User: The target is a bacterial DUF985 domain-containing protein.

Target sequence: MTAKELIETLQLLPHPEGGWYRETYRSAETMTNKKGVQRNVCTAIYFMLEGKDKSHFHRIESDEIWFFHSGEPLKIVMIEDGQLRTVLLGNKISNREMLQFTVPARTWFAAKIKTGNGFSLVSCTVAPGFDFADFELAEREKLTNEFSELKEVIRELTTD

Starting binder: SKRKYLKLDEEERAKEVGEKMKKIVEEEGIDAEIYVHGLIAFLVFEEPERKRVVDLVKYFKNQ

Structure prediction before any mutation:
Amino acid sequence: MTAKELIETLQLLPHPEGGWYRETYRSAETMTNKKGVQRNVCTAIYFMLEGKDKSHFHRIESDEIWFFHSGEPLKIVMIEDGQLRTVLLGNKISNREMLQFTVPARTWFAAKIKTGNGFSLVSCTVAPGFDFADFELAEREKLTNEFSELKEVIRELTTD
Amino acid sequence: SKRKYLKLDEEERAKEVGEKMKKIVEEEGIDAEIYVHGLIAFLVFEEPERKRVVDLVKYFKNQ
Repeated sequence: MTAKELIETLQLLPHPEGGWYRETYRSAETMTNKKGVQRNVCTAIYFMLEGKDKSHFHRIESDEIWFFHSGEPLKIVMIEDGQLRTVLLGNKISNREMLQFTVPARTWFAAKIKTGNGFSLVSCTVAPGFDFADFELAEREKLTNEFSELKEVIRELTTD
Repeated sequence: SKRKYLKLDEEERAKEVGEKMKKIVEEEGIDAEIYVHGLIAFLVFEEPERKRVVDLVKYFKNQ
């Protein structure tokens, strides 16, 4: 399957962070999150990058688990304690690729295809469930001012 | 493709901004697509359109 065929078949839409997504699950049950806000217990999406697409630096209020399905290996790039941390999602487990990885709440993170070619298809779950009220897309100048030694990677992975 | 977004205070306001952006993009011939998701109105475009898209986002940000 090509990226275009996946977009059509899975009915994917552009995401403001970059890439393509569609929400596939939203719990009917709700809970109160750490900020005292009502949220669905869990949400899930398909998410896809193709070619040189980026999921640009963003963060949310909840933990987010990424599950690799198919395509090229996917890099998740995080800023943790002022330093870059990178993990590789993929199905070549013997080659240090992970099938799933949890990004902790309020961690600035981005993603790109390791090869810059083909596609990477994943699912993402968010618990407590996702709402765009929690979504923060990084602003290049602000993020660079906070993490000045990471200027090059921040420039690559912000929308500015 | 590139993204620029504006986060609004209410979903109805995001829908209104998205509709107004669509009209301006069409009328001025800006090669961009507009989407609205929850509180977010955003544009998908290619690099040559960046200045026009940024100006449009600033216009609505200042209202």

Reply: Every structure and change in binding here is computed, not measured.

User: Is the Y5V, L39F variant a tighter or looser binder than the start?

Reply: Binder Y5, in the first strand, rests against target F135 and L137 and hydrogen-bonds to the latter's backbone; loop residue L39 touches target A133. The prediction is much looser, with no reliable placement. Valine may be too short to replace the ring, though either swap could be responsible.

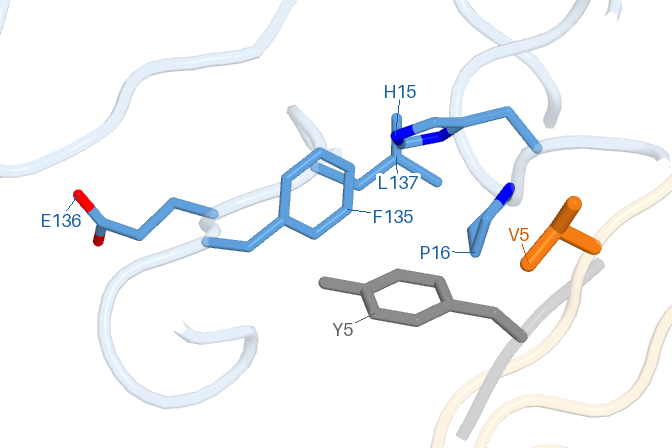
Y5V near target F135 and L137, with the old side chain gray, the new orange and target residues blue. Here and below, any dashes link polar atoms that lie close in one sampled model; the description keeps to bonds found in a majority of the models.

User: Would ordering E11K, Y35H and L39N give me a better binder?

Reply: Helical E11 has no lasting contact, second-strand Y35 meets target P14, and L39 meets target A133. No, a far worse one is predicted. No convincing complex forms, leaving the cause unclear.

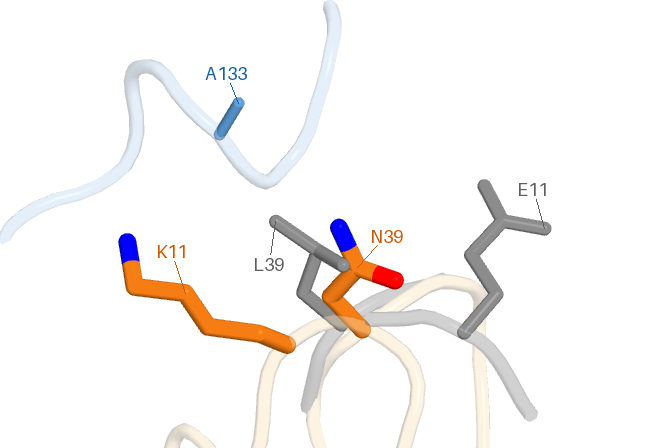
L39N and E11K overlaid on the earlier pose, with target A133.

User: Real talk, is K7L with L39N bad news?

Reply: First-strand K7 hydrogen-bonds to the backbone of target F132, A133 and F135, and both old residues touch A133. Yes, predicted binding suffers. L7 lies against target F135 and L137, N39 only grazes the surface, and binder R3 loses its backbone hydrogen bonds, suggesting an unfavorable shift in docking.

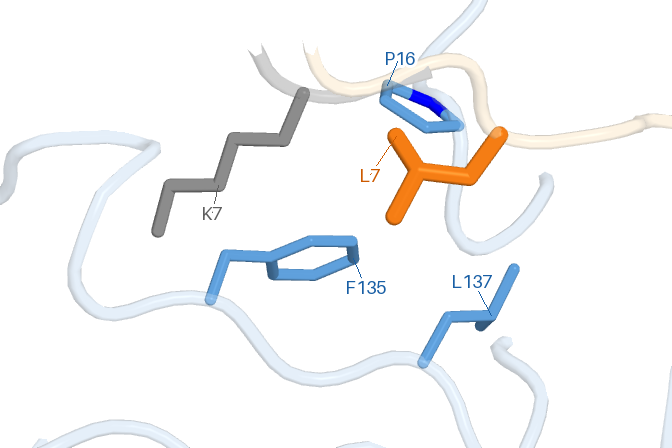
K7L near target F135 and L137, with the old binder overlaid on the new pose.

User: If the starting design acquires A41V, which way does binding move?

Reply: A41, in the third strand, has no stable target contact. Probably nowhere; predicted binding stays about flat. Valine makes no lasting contact either, so the start remains the current lead.

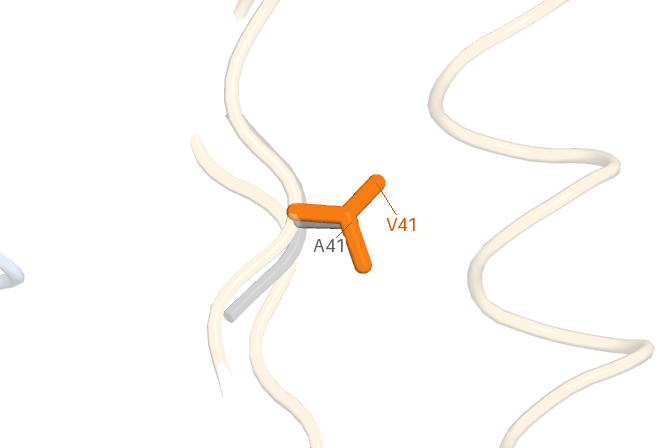
A41V, with no target residue close enough to draw.

User: Is S1N, Y35A, V44I tighter or looser?

Reply: Terminal S1 brushes target D53, while Y35 and third-strand V44 both contact target P14. Much looser, by prediction, with no dependable pose. Removing a ring from beside that proline may cost packing, but Y35A isn't isolated.

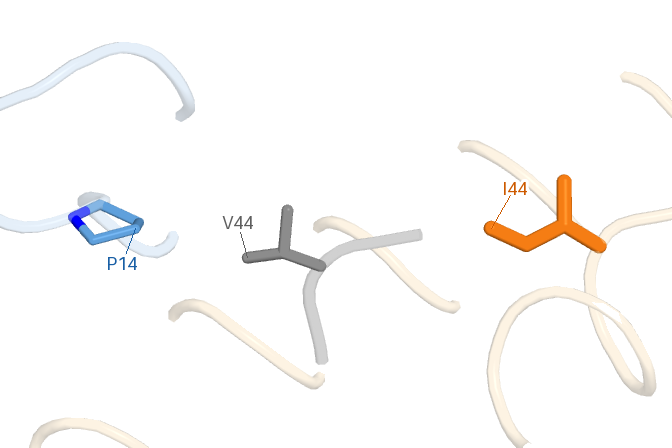
V44I overlaid on the earlier pose, beside target P14.

User: Would E28K with H37L be a better one to order?

Reply: Helical E28 lacks a steady partner; second-strand H37 sits against target Y21 and F132. No, expect far worse binding. Without a credible docked structure, the contacts can't say which swap matters.

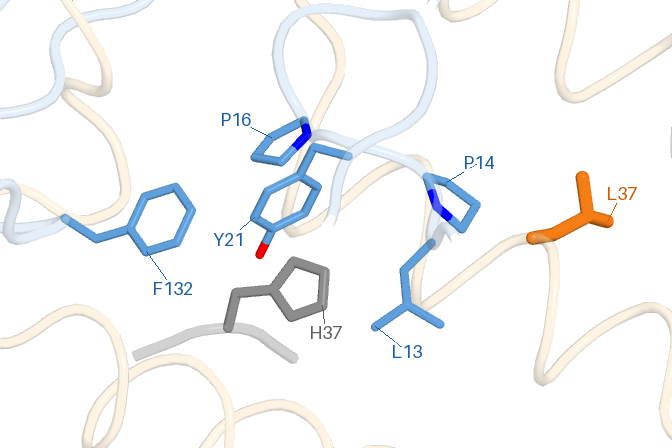
H37L overlaid on the earlier pose, near target Y21 and F132.

User: Is L39N with F42L bad news for binding?

Reply: L39 touches target A133, and third-strand F42 covers target P14, H15 and P16. No, good news: predicted binding rises, and this becomes the current lead. L42 keeps those partners, while N39 makes only glancing contact. Binder R3, Y5 and Y35 gain packing against target P14, P16 and L13 respectively, though Y5 and K7 give up some backbone bonding. The smaller leucine may let the sheet settle closer.

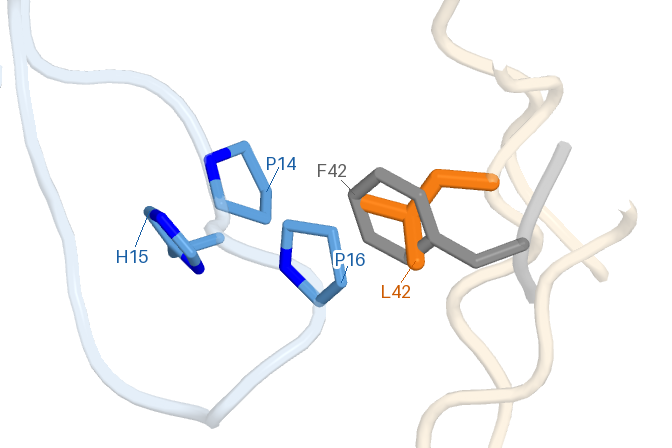
F42L against target P14, H15 and P16.

User: Suppose the current lead acquires R3W, Y35H and L42F. Where does binding go?

Reply: First-strand R3 hydrogen-bonds to the backbone of target H15 and G19, Y35 contacts target L13 and P14, and L42 covers target P14 through P16. Sharply downward, most likely, with no trustworthy pose predicted. Tryptophan probably cannot reproduce arginine's bonding, though the other swaps may contribute.

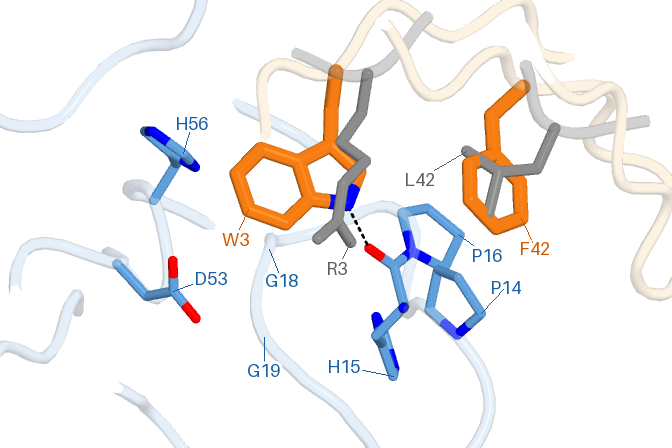
R3W and L42F with target P14, H15, P16 and G19.

User: Tighter or looser with Y5R and K7R?

Reply: Y5 nestles against target P16, F135 and L137; K7 bonds to the backbone of target F132 and F135. Far looser is the prediction, and the placement is uncertain. A charge at position 5 plausibly suits that nonpolar patch poorly.

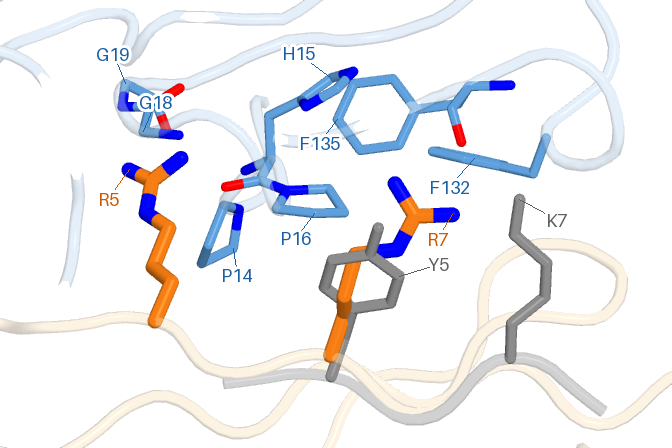
Y5R and K7R overlaid on the earlier pose, near target P16, F132 and F135.

User: Would ordering R3Y alone improve on what I have?

Reply: Besides its backbone bonds, R3 leans on target P14 and G18. No, it gives a worse predicted binder. Y3 retains only the G18 contact, suggesting that arginine's reach and hydrogen-bond donors matter along this exposed target backbone.

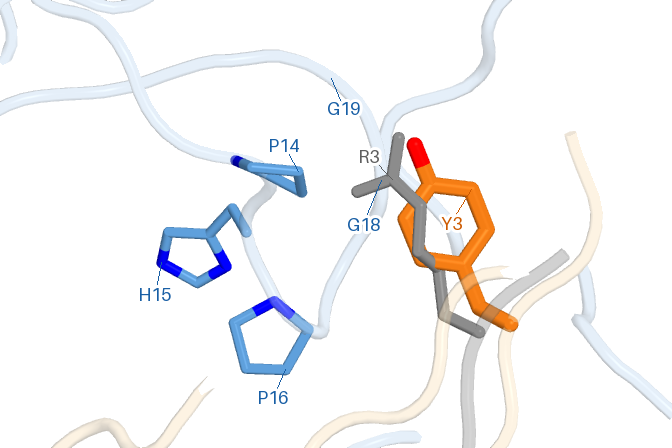
R3Y near target H15, G18 and G19.

User: Frankly, do Y5Q, Y35L and H37Y hurt?

Reply: Y5 contacts target P16, F135 and L137, and Y35 target L13 and P14. H37 touches target L13, Y21 and F132, hydrogen-bonding to Y21 and the P14 backbone. Yes, computed binding suffers badly. Y37 stays well engaged, but Q5 only skims the target and L35 loses target L13, so lost aromatic packing is a plausible cause.

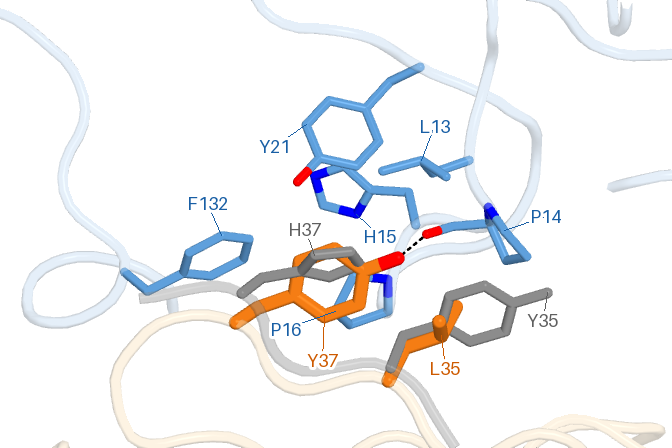
H37Y and Y35L with target L13, P14 and Y21.

User: Which direction would R3E with I40S take binding?

Reply: R3 bonds to the backbone of target H15 and G19; third-strand I40 bridges target P16 and F132. Steeply downward, according to the prediction, which finds no settled pose. Glutamate cannot donate those bonds and serine offers little nonpolar surface, so both may hurt.

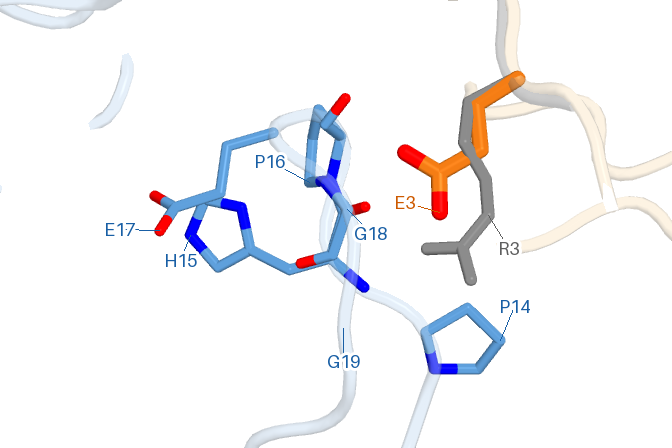
R3E overlaid on the earlier pose, near target H15, E17 and G19.

User: Against the current lead, is R3L, K7L, I40M tighter or looser?

Reply: R3 and K7 bond to the target backbone around H15 and F132 respectively, and I40 contacts target P16 and F132. Much looser, as modelled. M40 keeps those partners and L7 meets target F132, but L3 hardly engages. Losing arginine's bonds probably contributes, as with R3Y.

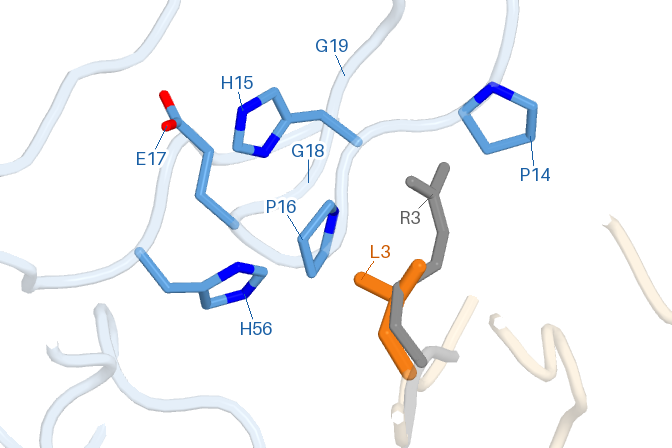
R3L near target H15, P16 and G18.

User: Would ordering just K7L get me a better binder?

Reply: K7 hydrogen-bonds to the backbone of target F132 and F135. Yes, a better one is predicted, and it becomes the current lead. L7 packs against target F132 and A133, where nonpolar contact apparently outweighs the lost bonds. This variant differs from the earlier, weaker K7L, L39N variant only by F42L, which supports leucine at 42 too.

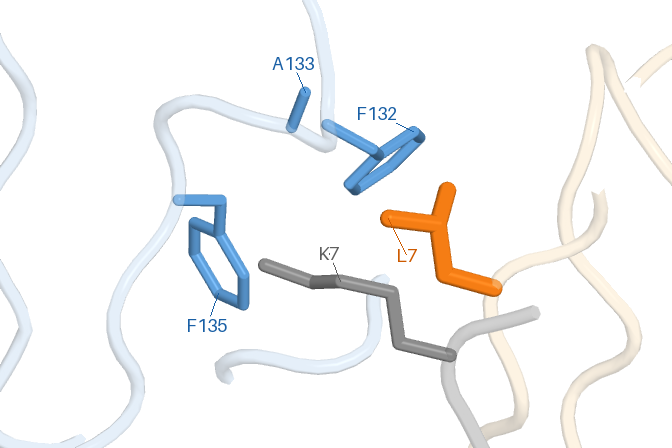
K7L beside target F132, A133 and F135.

User: Is H37L with N62K bad news?

Reply: H37 touches target L13 and Y21, bonding to Y21 and the target P14 backbone; N62, in the second helix, has no steady contact. Yes, predicted binding falls sharply. No reliable complex emerges, so the contacts offer no explanation.

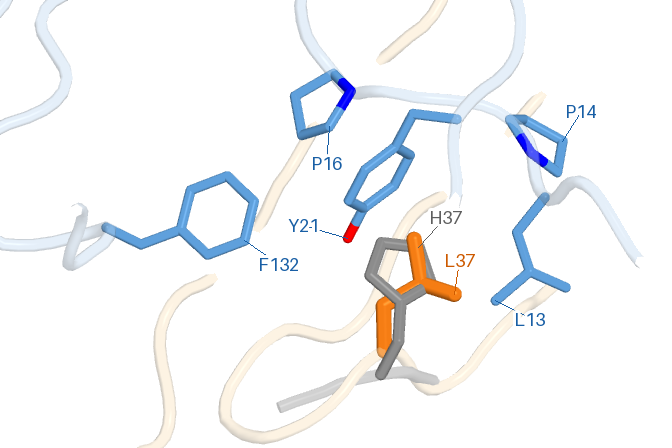
H37L overlaid on the earlier pose, near target L13 and Y21.

User: If the current lead takes L7M, where does binding move?

Reply: L7 rests on target F132 and A133. Downward, the prediction says. M7 keeps F132 but loses A133; branched leucine may fit that spot better than flexible methionine.

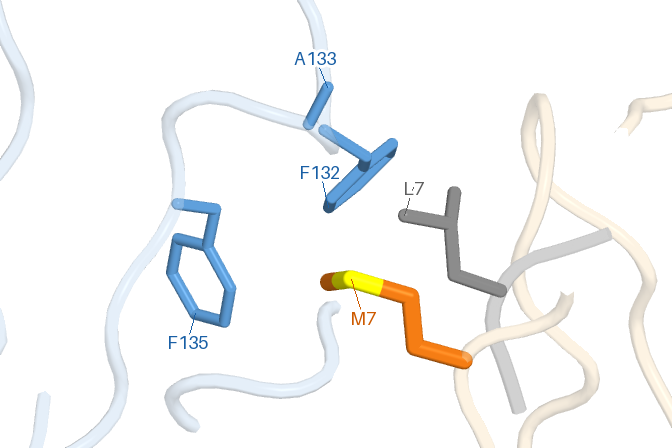
L7M beside target F132 and A133.

User: Is L7K, I34V, Y35H tighter or looser?

Reply: L7 contacts target F132 and A133, second-strand I34 has no regular partner, and Y35 meets target P14. Far looser, by prediction. K7 regains its backbone bonds, V34 stays uninvolved and H35 retains P14, but binder I40 loses target P16 and binder L42 loses target H15. Undoing K7L probably explains part of the drop.

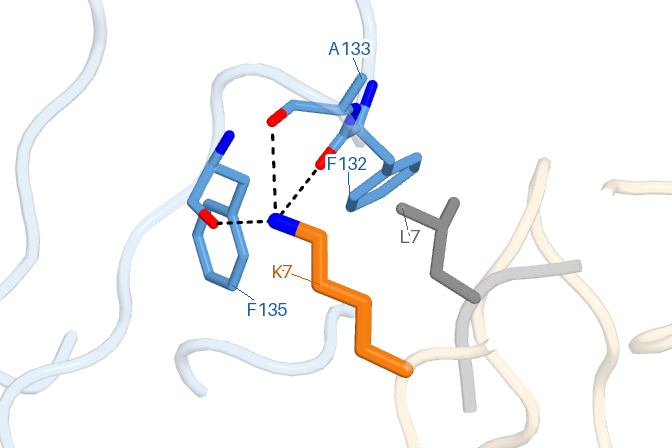
L7K near target F132, A133 and F135.

User: Would ordering S1E, E10D and H37L give me a better binder?

Reply: Loop residues S1 and E10 lack steady contacts; H37 touches target L13 and Y21 and hydrogen-bonds to target Y21 and P14. Yes, predicted binding improves, and all three swaps are kept. L37 holds L13 and Y21 without hydrogen bonds, binder N39 now bonds to target D131, and binder R3 and Y35 regain target P14 and L13 respectively.

Leucine seems to suit this nonpolar patch, yet both earlier H37L variants fare badly. Those add a lysine while this one adds negative charge, so overall charge might matter, but E1 and D10 make no lasting contacts that explain the difference.

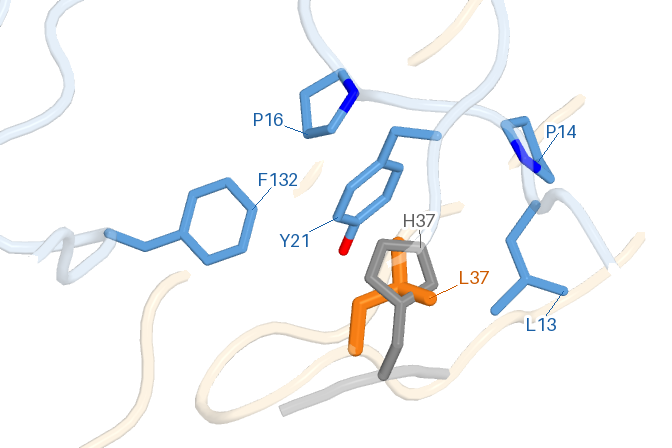
H37L with target L13, P14 and Y21.

User: Which design is best overall, and what does this target want?

Reply: The design carrying S1E, K7L, E10D, H37L, L39N and F42L, which is predicted to bind far better than the start, with a confidently modelled interface.

Final sequence: EKRKYLLLDDEERAKEVGEKMKKIVEEEGIDAEIYVLGNIALLVFEEPERKRVVDLVKYFKNQ

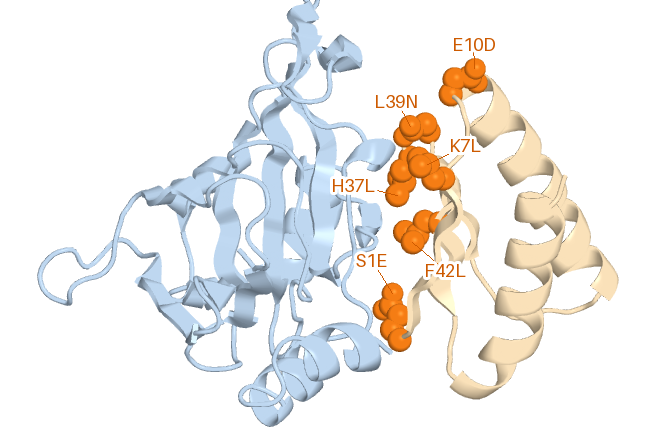
The final complex, with the target pale blue, the binder pale orange and changed side chains as orange spheres.

The predictions favor a mostly nonpolar sheet face with a polar anchor: arginine at binder position 3, bonding to the backbone of target H15 and G19. They favor leucine at 7 against target F132 and A133, and at 42 against target P14 and P16.

Other preferences rest on combined swaps and are less certain. Binder Y5 covers target P16 and F135, binder Y35 covers target L13 and P14, and branched I40 and V44 pack against the target's prolines. Every variant replacing one of these is predicted to bind far worse. Leucine at 37 and asparagine at 39 fit the final interface, but also appear in weaker variants.

The predictions argue against replacing R3, trading those tyrosines for smaller or more polar side chains, or assuming that a swap behaves alike in every background.